Scientist: The target is the toxin component of a bacterial toxin-antitoxin system: MRLKILADESVDFRIVTNLMNEGFEVISVLKEYQGIQDREVLELAHRFEALLLTEDKDFGEWVFAHKFRQTSVIFLRYYASEIEHIRRSVIKVLREHNVSLYGKFVVVTVKKIRIREIL

The starting design is a 67-residue minibinder: MSYEEAIKEVVRRIFAKYGVTGVDVVSVEEIESPSPMVLIFVKSGNMNGAILIKKSRLEKLIKEVQQ

Computed backbone of the complex, before any changes:
Amino acid sequence: MRLKILADESVDFRIVTNLMNEGFEVISVLKEYQGIQDREVLELAHRFEALLLTEDKDFGEWVFAHKFRQTSVIFLRYYASEIEHIRRSVIKVLREHNVSLYGKFVVVTVKKIRIREIL
Amino acid sequence: MSYEEAIKEVVRRIFAKYGVTGVDVVSVEEIESPSPMVLIFVKSGNMNGAILIKKSRLEKLIKEVQQ
Repeated sequence: MRLKILADESVDFRIVTNLMNEGFEVISVLKEYQGIQDREVLELAHRFEALLLTEDKDFGEWVFAHKFRQTSVIFLRYYASEIEHIRRSVIKVLREHNVSLYGKFVVVTVKKIRIREIL
Repeated sequence: MSYEEAIKEVVRRIFAKYGVTGVDVVSVEEIESPSPMVLIFVKSGNMNGAILIKKSRLEKLIKEVQQ
């Protein structure tokens, strides 16, 4: 099984396109005024058997609090000036962990990667 | 402009905002659940991916392109 990534509307599209260029299977939910609701994003991630990639802190915490064990979350935390570095950090964690990220809550910064089980 | 041609132009404009050119639409799939959405598969050189957009929003973008 290959790793699938659903990037929600909060993720900078430059990160999305970089992942696509690196050969990852990425589905990007476009950032629109009448955007997709958080619940819908979770349903899509589950349907596609995809890791949810998000920059939305509250959304990521909501997934963990509701114990959506069939959903894996990668939360990106970075300053706007760090966009070039965070791109590389995301690629590194995806390549090193691959399918082992399923069922995990992952926080990625330019300096650290933290991985927790979704219990 | 046809529906297919309009989708291609919408996709071109979306990716162009981020400096990505030469993006081709591979296929388009409509999704009814959890709500009406359109999944657009794309490629550009070695890049492969998809964008997902609400059907109502895509219709608005298509109208803008056709003007």

Where do they meet?

Colleague: The binder's third strand pairs with the target strand running from Val26 toward Leu30. On one side, the binder's first helix meets target Phe13 and Thr17; on the other, its second strand and the preceding loop meet target Ile36, Glu40, Leu44 and Arg47. All structures and binding effects here are computed estimates, untested by experiment.

Scientist: The first step mutates binder isoleucine 31 to leucine, leucine 39 to glycine and glycine 49 to serine. Predicted gain, loss or no change?

Colleague: A predicted loss, so the starting design remains the current lead. All three strand positions only graze the target, yet the variant finds no reliable placement. Glycine at 39 might destabilize its strand, or serine might crowd target Val26.

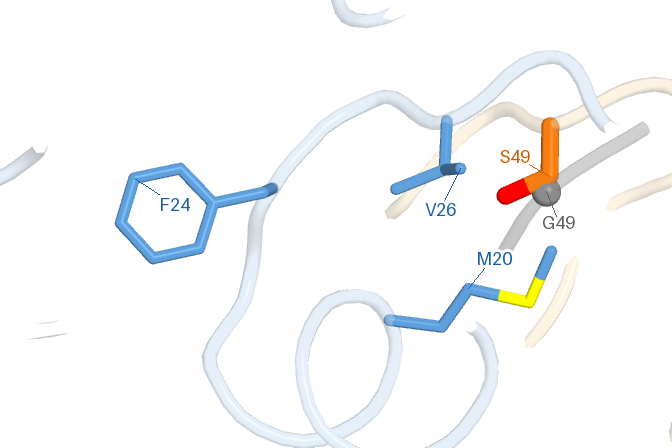
Glycine 49 to serine near target Met20, Phe24 and Val26, with the old side chain gray, the new one orange and target residues blue. Only one of the repeated predictions is pictured each time, with dashes for its possible hydrogen bonds; some don't hold up in repeat predictions, and the text doesn't count them.

Scientist: With tyrosine 18 to leucine and leucine 52 to methionine, would binding suffer?

Colleague: Yes, it is predicted to suffer. Binder Tyr18 rests on target Phe13, and Leu52 on target Val29 and Leu44. Losing an aromatic ring or adding a flexible chain could each explain the uncertain docking.

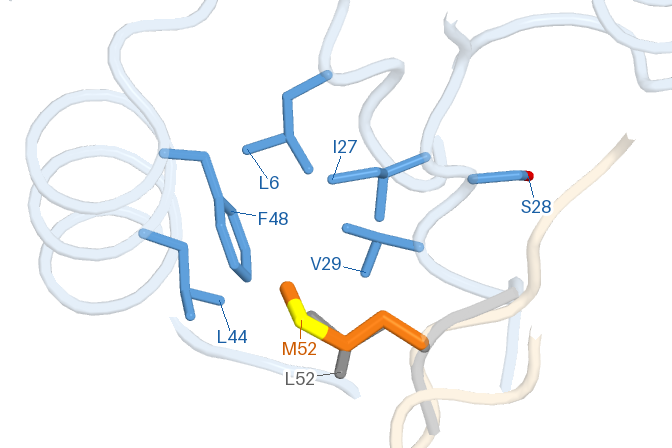
Leucine 52 to methionine, overlaid on the earlier pose near target Val29 and Leu44.

Scientist: If leucine 39 to alanine, leucine 52 to isoleucine and isoleucine 53 to valine were the only differences, would binding stay the same?

Colleague: No, it is expected to increase, and this becomes the current lead. Binder Ile52 keeps the backbone hydrogen bonds to target Ser28 and Leu30, and adds target Ile27 and Phe48 to its hydrophobic neighbors. Ala39 and Val53 touch the target less than their predecessors. Isoleucine's branched shape suits strands, though no mutation here is isolated.

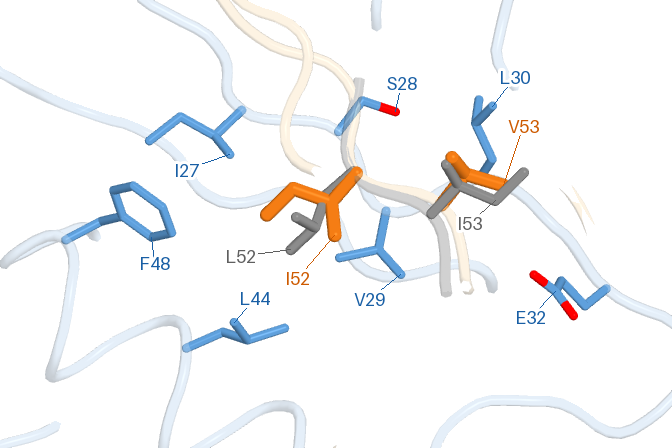
Leucine 52 to isoleucine and isoleucine 53 to valine, near target Ile27, Leu30 and Phe48.

Scientist: Is isoleucine 52 to methionine with valine 53 to arginine better, worse or the same?

Colleague: Far worse, by prediction, with no dependable binding mode. Methionine may fill the hydrophobic patch less snugly, while arginine brings a charge beside target Leu30.

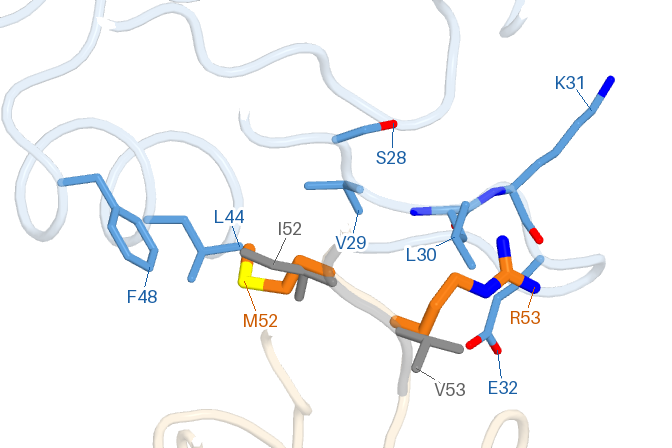
Isoleucine 52 to methionine and valine 53 to arginine, overlaid on the earlier pose near target Val29, Leu30 and Leu44.

Scientist: Does methionine 47 to glutamine with isoleucine 51 to aspartate enhance affinity?

Colleague: No, predicted affinity is greatly diminished. Binder Met47 covers target Met20, and Ile51 covers target Phe13 and Leu30. The variant has no convincing placement, plausibly because burying polar groups against these greasy residues is costly.

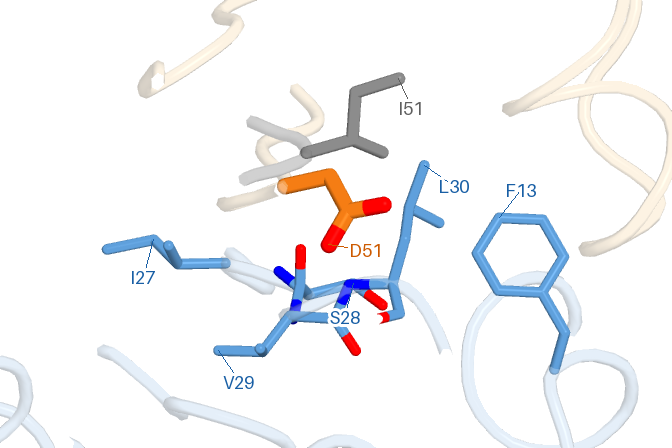
Isoleucine 51 to aspartate, overlaid on the earlier pose near target Phe13 and Leu30.

Scientist: Estimate whether alanine 50 to threonine improves, impairs or maintains binding.

Colleague: It likely improves modeled binding, and is carried forward. Like alanine, binder Thr50 makes backbone hydrogen bonds to target Val26 and Ser28 and touches Ile27. Binder Met47 also picks up target Asn21. Threonine's preference for strands may steady the pairing.

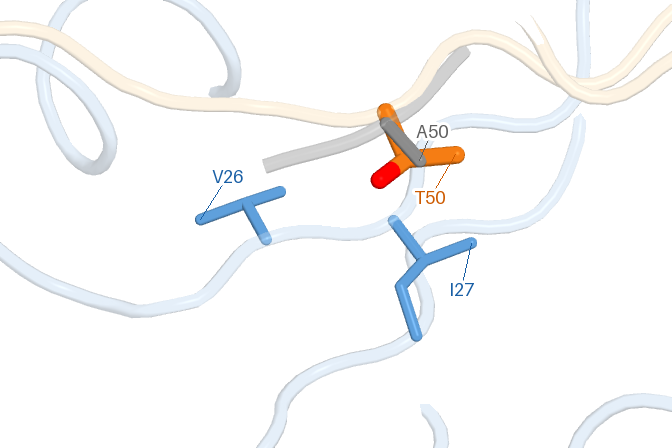
Alanine 50 to threonine beside target Val26 and Ile27.

Scientist: Gain, loss or no change from threonine 50 to asparagine with isoleucine 52 to tyrosine?

Colleague: A large predicted loss. Both positions bond to the target strand, and the variant no longer docks reliably. Asparagine is a poor strand former, and tyrosine may be too bulky beside target Leu44 and Phe48.

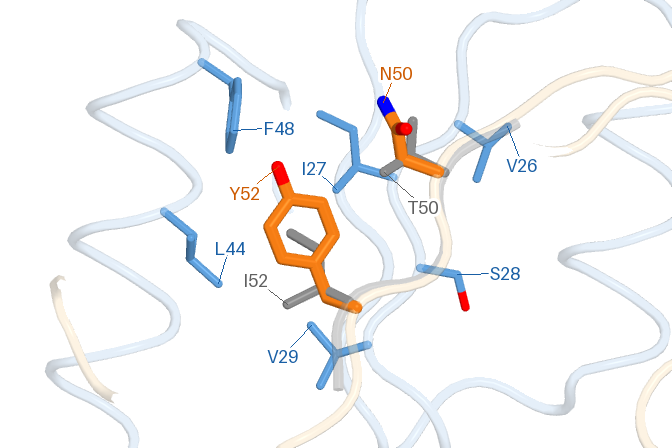
Isoleucine 52 to tyrosine and threonine 50 to asparagine, overlaid near target Ile27, Leu44 and Phe48.

Scientist: Would binding suffer from valine 53 to leucine with lysine 54 to tyrosine?

Colleague: Yes, the models say it would. Binder Leu53 loses valine's contact with target Leu30. Tyr54 touches target Ile36 and hydrogen bonds to Glu40, but gives up lysine's salt bridge to that glutamate. Some binder contacts with target Phe13 and Arg14 also vanish.

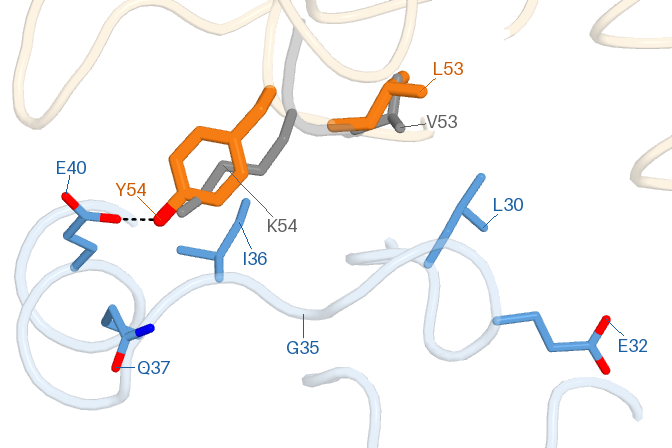
Lysine 54 to tyrosine and valine 53 to leucine, near target Leu30, Ile36 and Glu40.

Scientist: With only phenylalanine 15 to methionine, would binding stay the same?

Colleague: No, it is predicted to decrease. The ring in the binder's first helix spans target Phe13, Thr17 and Met20, whereas methionine reaches only Phe13. A broad, rigid side chain seems to cover this surface better.

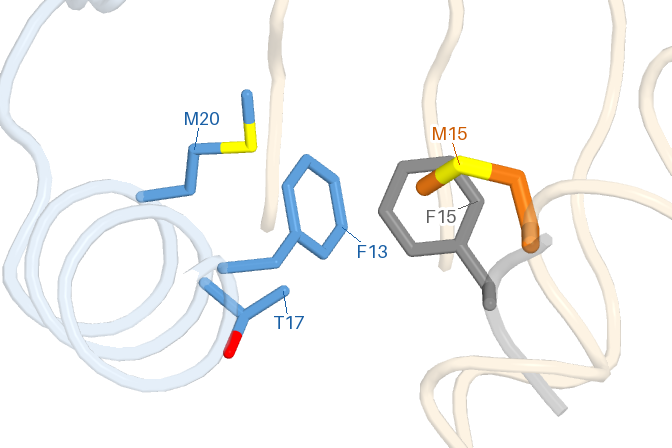
Phenylalanine 15 to methionine near target Phe13, Thr17 and Met20.

Scientist: Is valine 20 to leucine better, worse or the same?

Colleague: Worse, in the prediction. Either loop residue touches target Thr17, but binder Ile14 loses target Phe13 and Tyr18 loses target Arg14, while binder Leu61 gains target Tyr33. The larger side chain may nudge the first helix.

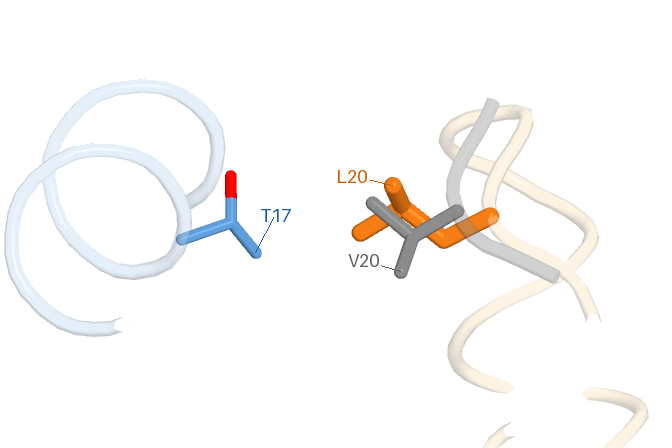
Valine 20 to leucine beside target Thr17.

Scientist: Do tyrosine 18 to leucine, isoleucine 31 to aspartate and asparagine 48 to tryptophan together enhance affinity?

Colleague: No, computed affinity falls sharply, and no trustworthy complex emerges. The binder loses a ring against target Phe13 and Arg14, puts a charge near target Phe48, and adds bulk where asparagine just brushes target Met20 and Phe24. Any could be responsible.

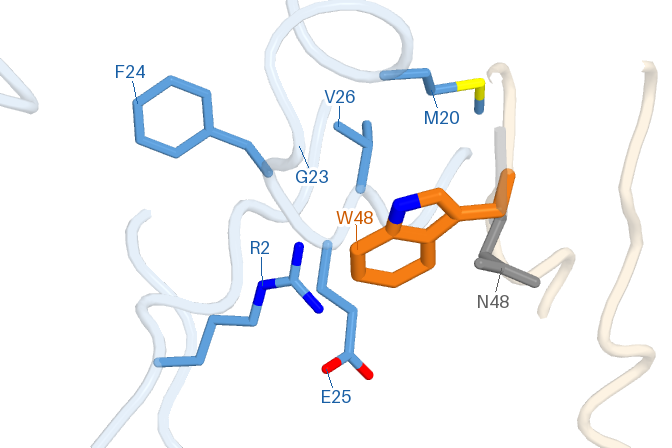
Asparagine 48 to tryptophan near target Met20, Phe24 and Val26.

Scientist: What is your estimate for isoleucine 14 to valine, valine 20 to leucine and isoleucine 51 to tyrosine?

Colleague: They likely impair modeled binding. Binder Tyr51 adds contacts with target Met20 and Ser28, and Leu20 keeps target Thr17. However, Val14 trades target Phe13 and Leu30 for Glu32, and binder Phe15 and Tyr18 each lose a contact. Wider reach at one position may cost fit nearby.

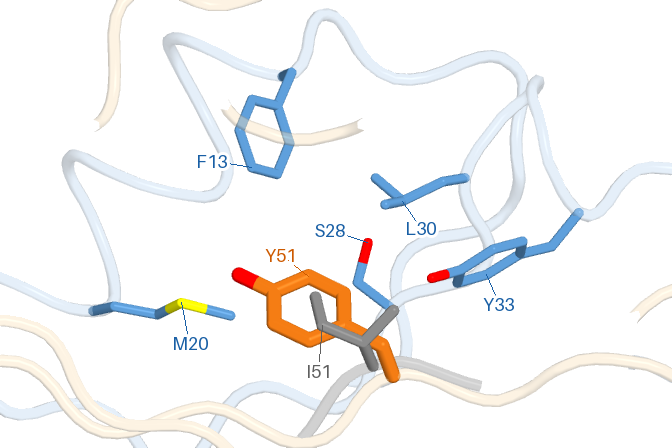
Isoleucine 51 to tyrosine near target Phe13, Met20, Ser28 and Leu30.

Scientist: Gain, loss or no change from valine 20 to leucine with valine 38 to lysine?

Colleague: A predicted gain, making this the current lead. Binder Leu20 still meets target Thr17. Binder Ile31 gains target Leu44 and Phe48, and Ser35 bonds to target Glu40, while Ser33 and Pro34 lose contacts. Since Leu20 alone fares worse, Lys38 appears to make the difference. It has no lasting target contact, so its effect may be indirect.

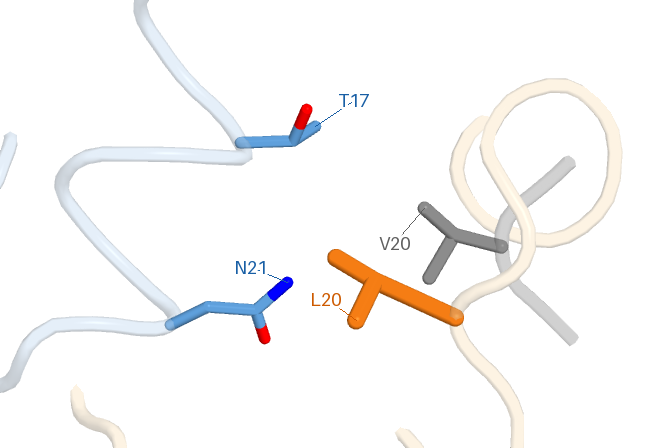
Valine 20 to leucine near target Thr17 and Asn21.

Scientist: Would isoleucine 31 to leucine with glutamate 32 to leucine hurt binding?

Colleague: Yes, binding is expected to weaken. Binder Leu31 only skims target Leu44 and Phe48, and Leu32 makes no lasting contact. The binder loop gains hydrogen bonds to target Glu43 and Arg47 but loses the one from Ser35 to target Glu40, apparently a poor exchange overall.

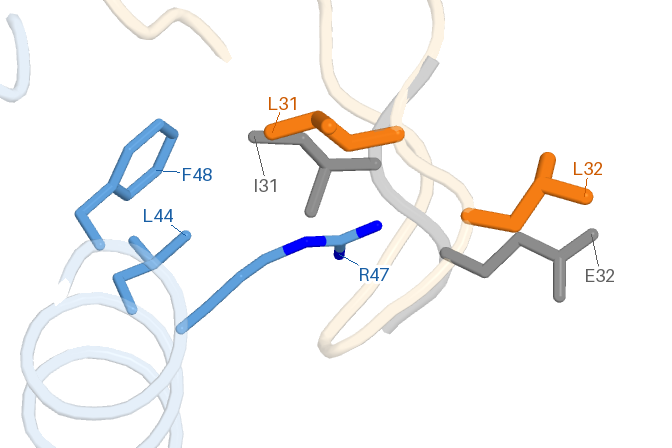
Isoleucine 31 to leucine and glutamate 32 to leucine, near target Leu44, Arg47 and Phe48.

Scientist: Would binding stay the same with tyrosine 18 to arginine, isoleucine 31 to alanine and methionine 47 to leucine?

Colleague: No, it would drop steeply in the models, which cannot place the variant with confidence. Binder Arg18 could repel target Arg14, alanine offers target Leu44 and Phe48 little surface, and leucine reshapes the contact with target Met20.

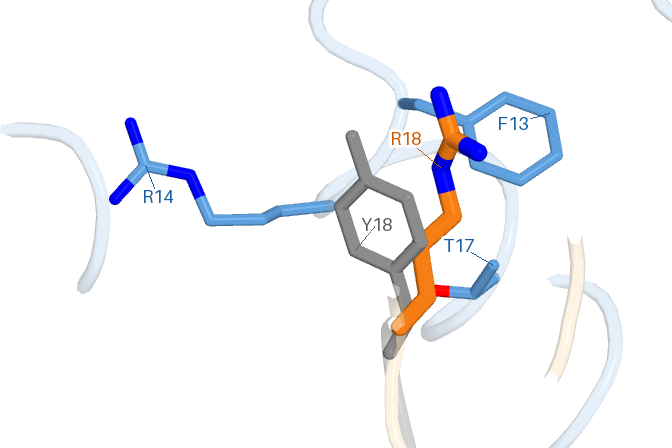
Tyrosine 18 to arginine, overlaid on the earlier pose near target Phe13, Arg14 and Thr17.

Scientist: Is tyrosine 18 to glutamine with threonine 50 to leucine better, worse or the same?

Colleague: Predicted to be far worse, with the docking unresolved. Glutamine lacks the ring that lies on target Phe13, and leucine may be too large beside target Ile27.

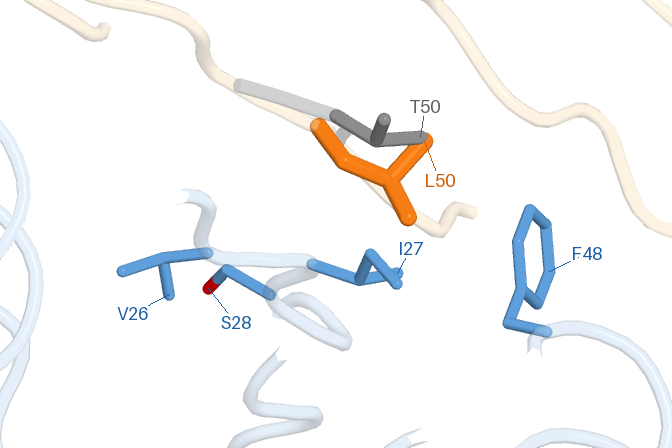
Threonine 50 to leucine, overlaid on the earlier pose near target Val26, Ile27 and Phe48.

Scientist: Does leucine 20 to methionine with threonine 50 to alanine enhance affinity?

Colleague: Yes, predicted affinity is enhanced, and both mutations stay. Binder Met20 keeps target Thr17 and extends to Asn21, while Ala50 preserves the strand pairing and the contact with target Ile27. Methionine's reach may help, but its share is not isolated. Threonine's earlier advantage may depend on context.

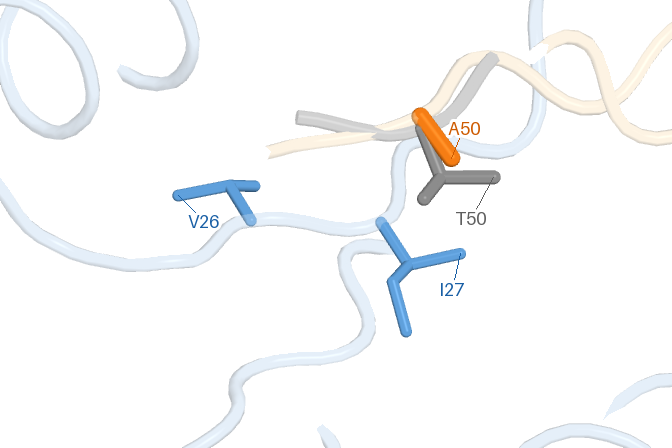
Threonine 50 to alanine beside target Val26 and Ile27.

Scientist: Which design is best overall?

Colleague: That last variant, predicted to bind far better than the start, with a confidently modeled interface: MSYEEAIKEVVRRIFAKYGMTGVDVVSVEEIESPSPMKAIFVKSGNMNGAIIVKKSRLEKLIKEVQQ

It differs from the start at binder Met20, Lys38, Ala39, Ile52 and Val53.

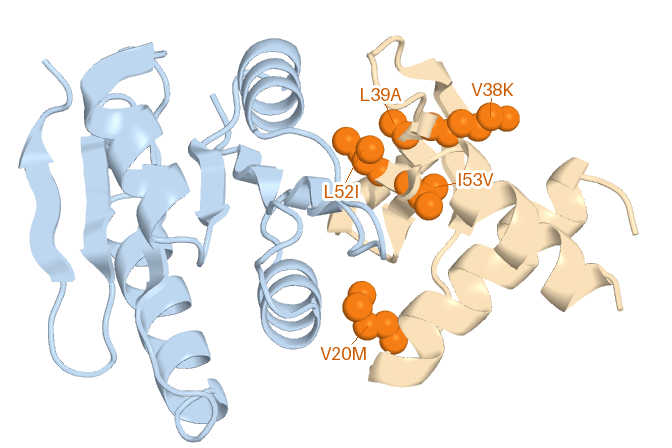
The final complex, with the target pale blue, the binder pale orange and the changed side chains as orange spheres.

Scientist: So what does this target want from a binder?

Colleague: The predictions favor a strand that pairs with target Val26, Ser28 and Leu30, with small alanine or threonine at binder position 50 and branched hydrophobics at 51 to 53, including Ile52 against target Ile27, Val29, Leu44 and Phe48.

On one flank, they favor aromatic binder Phe15 and Tyr18 over target Phe13 and Thr17, with methionines at binder positions 20 and 47. On the other, they favor binder Ile31 against target Leu44, Ser35 bonding to target Glu40, and Lys54 near the target's acidic residues. Lys38 seems to help without touching the target.

They disfavor charges against hydrophobic patches, bulkier side chains in the pairing strand, and loss of either aromatic ring. Apart from Phe15, those warnings rest on combined mutations, so they are less certain for any single position.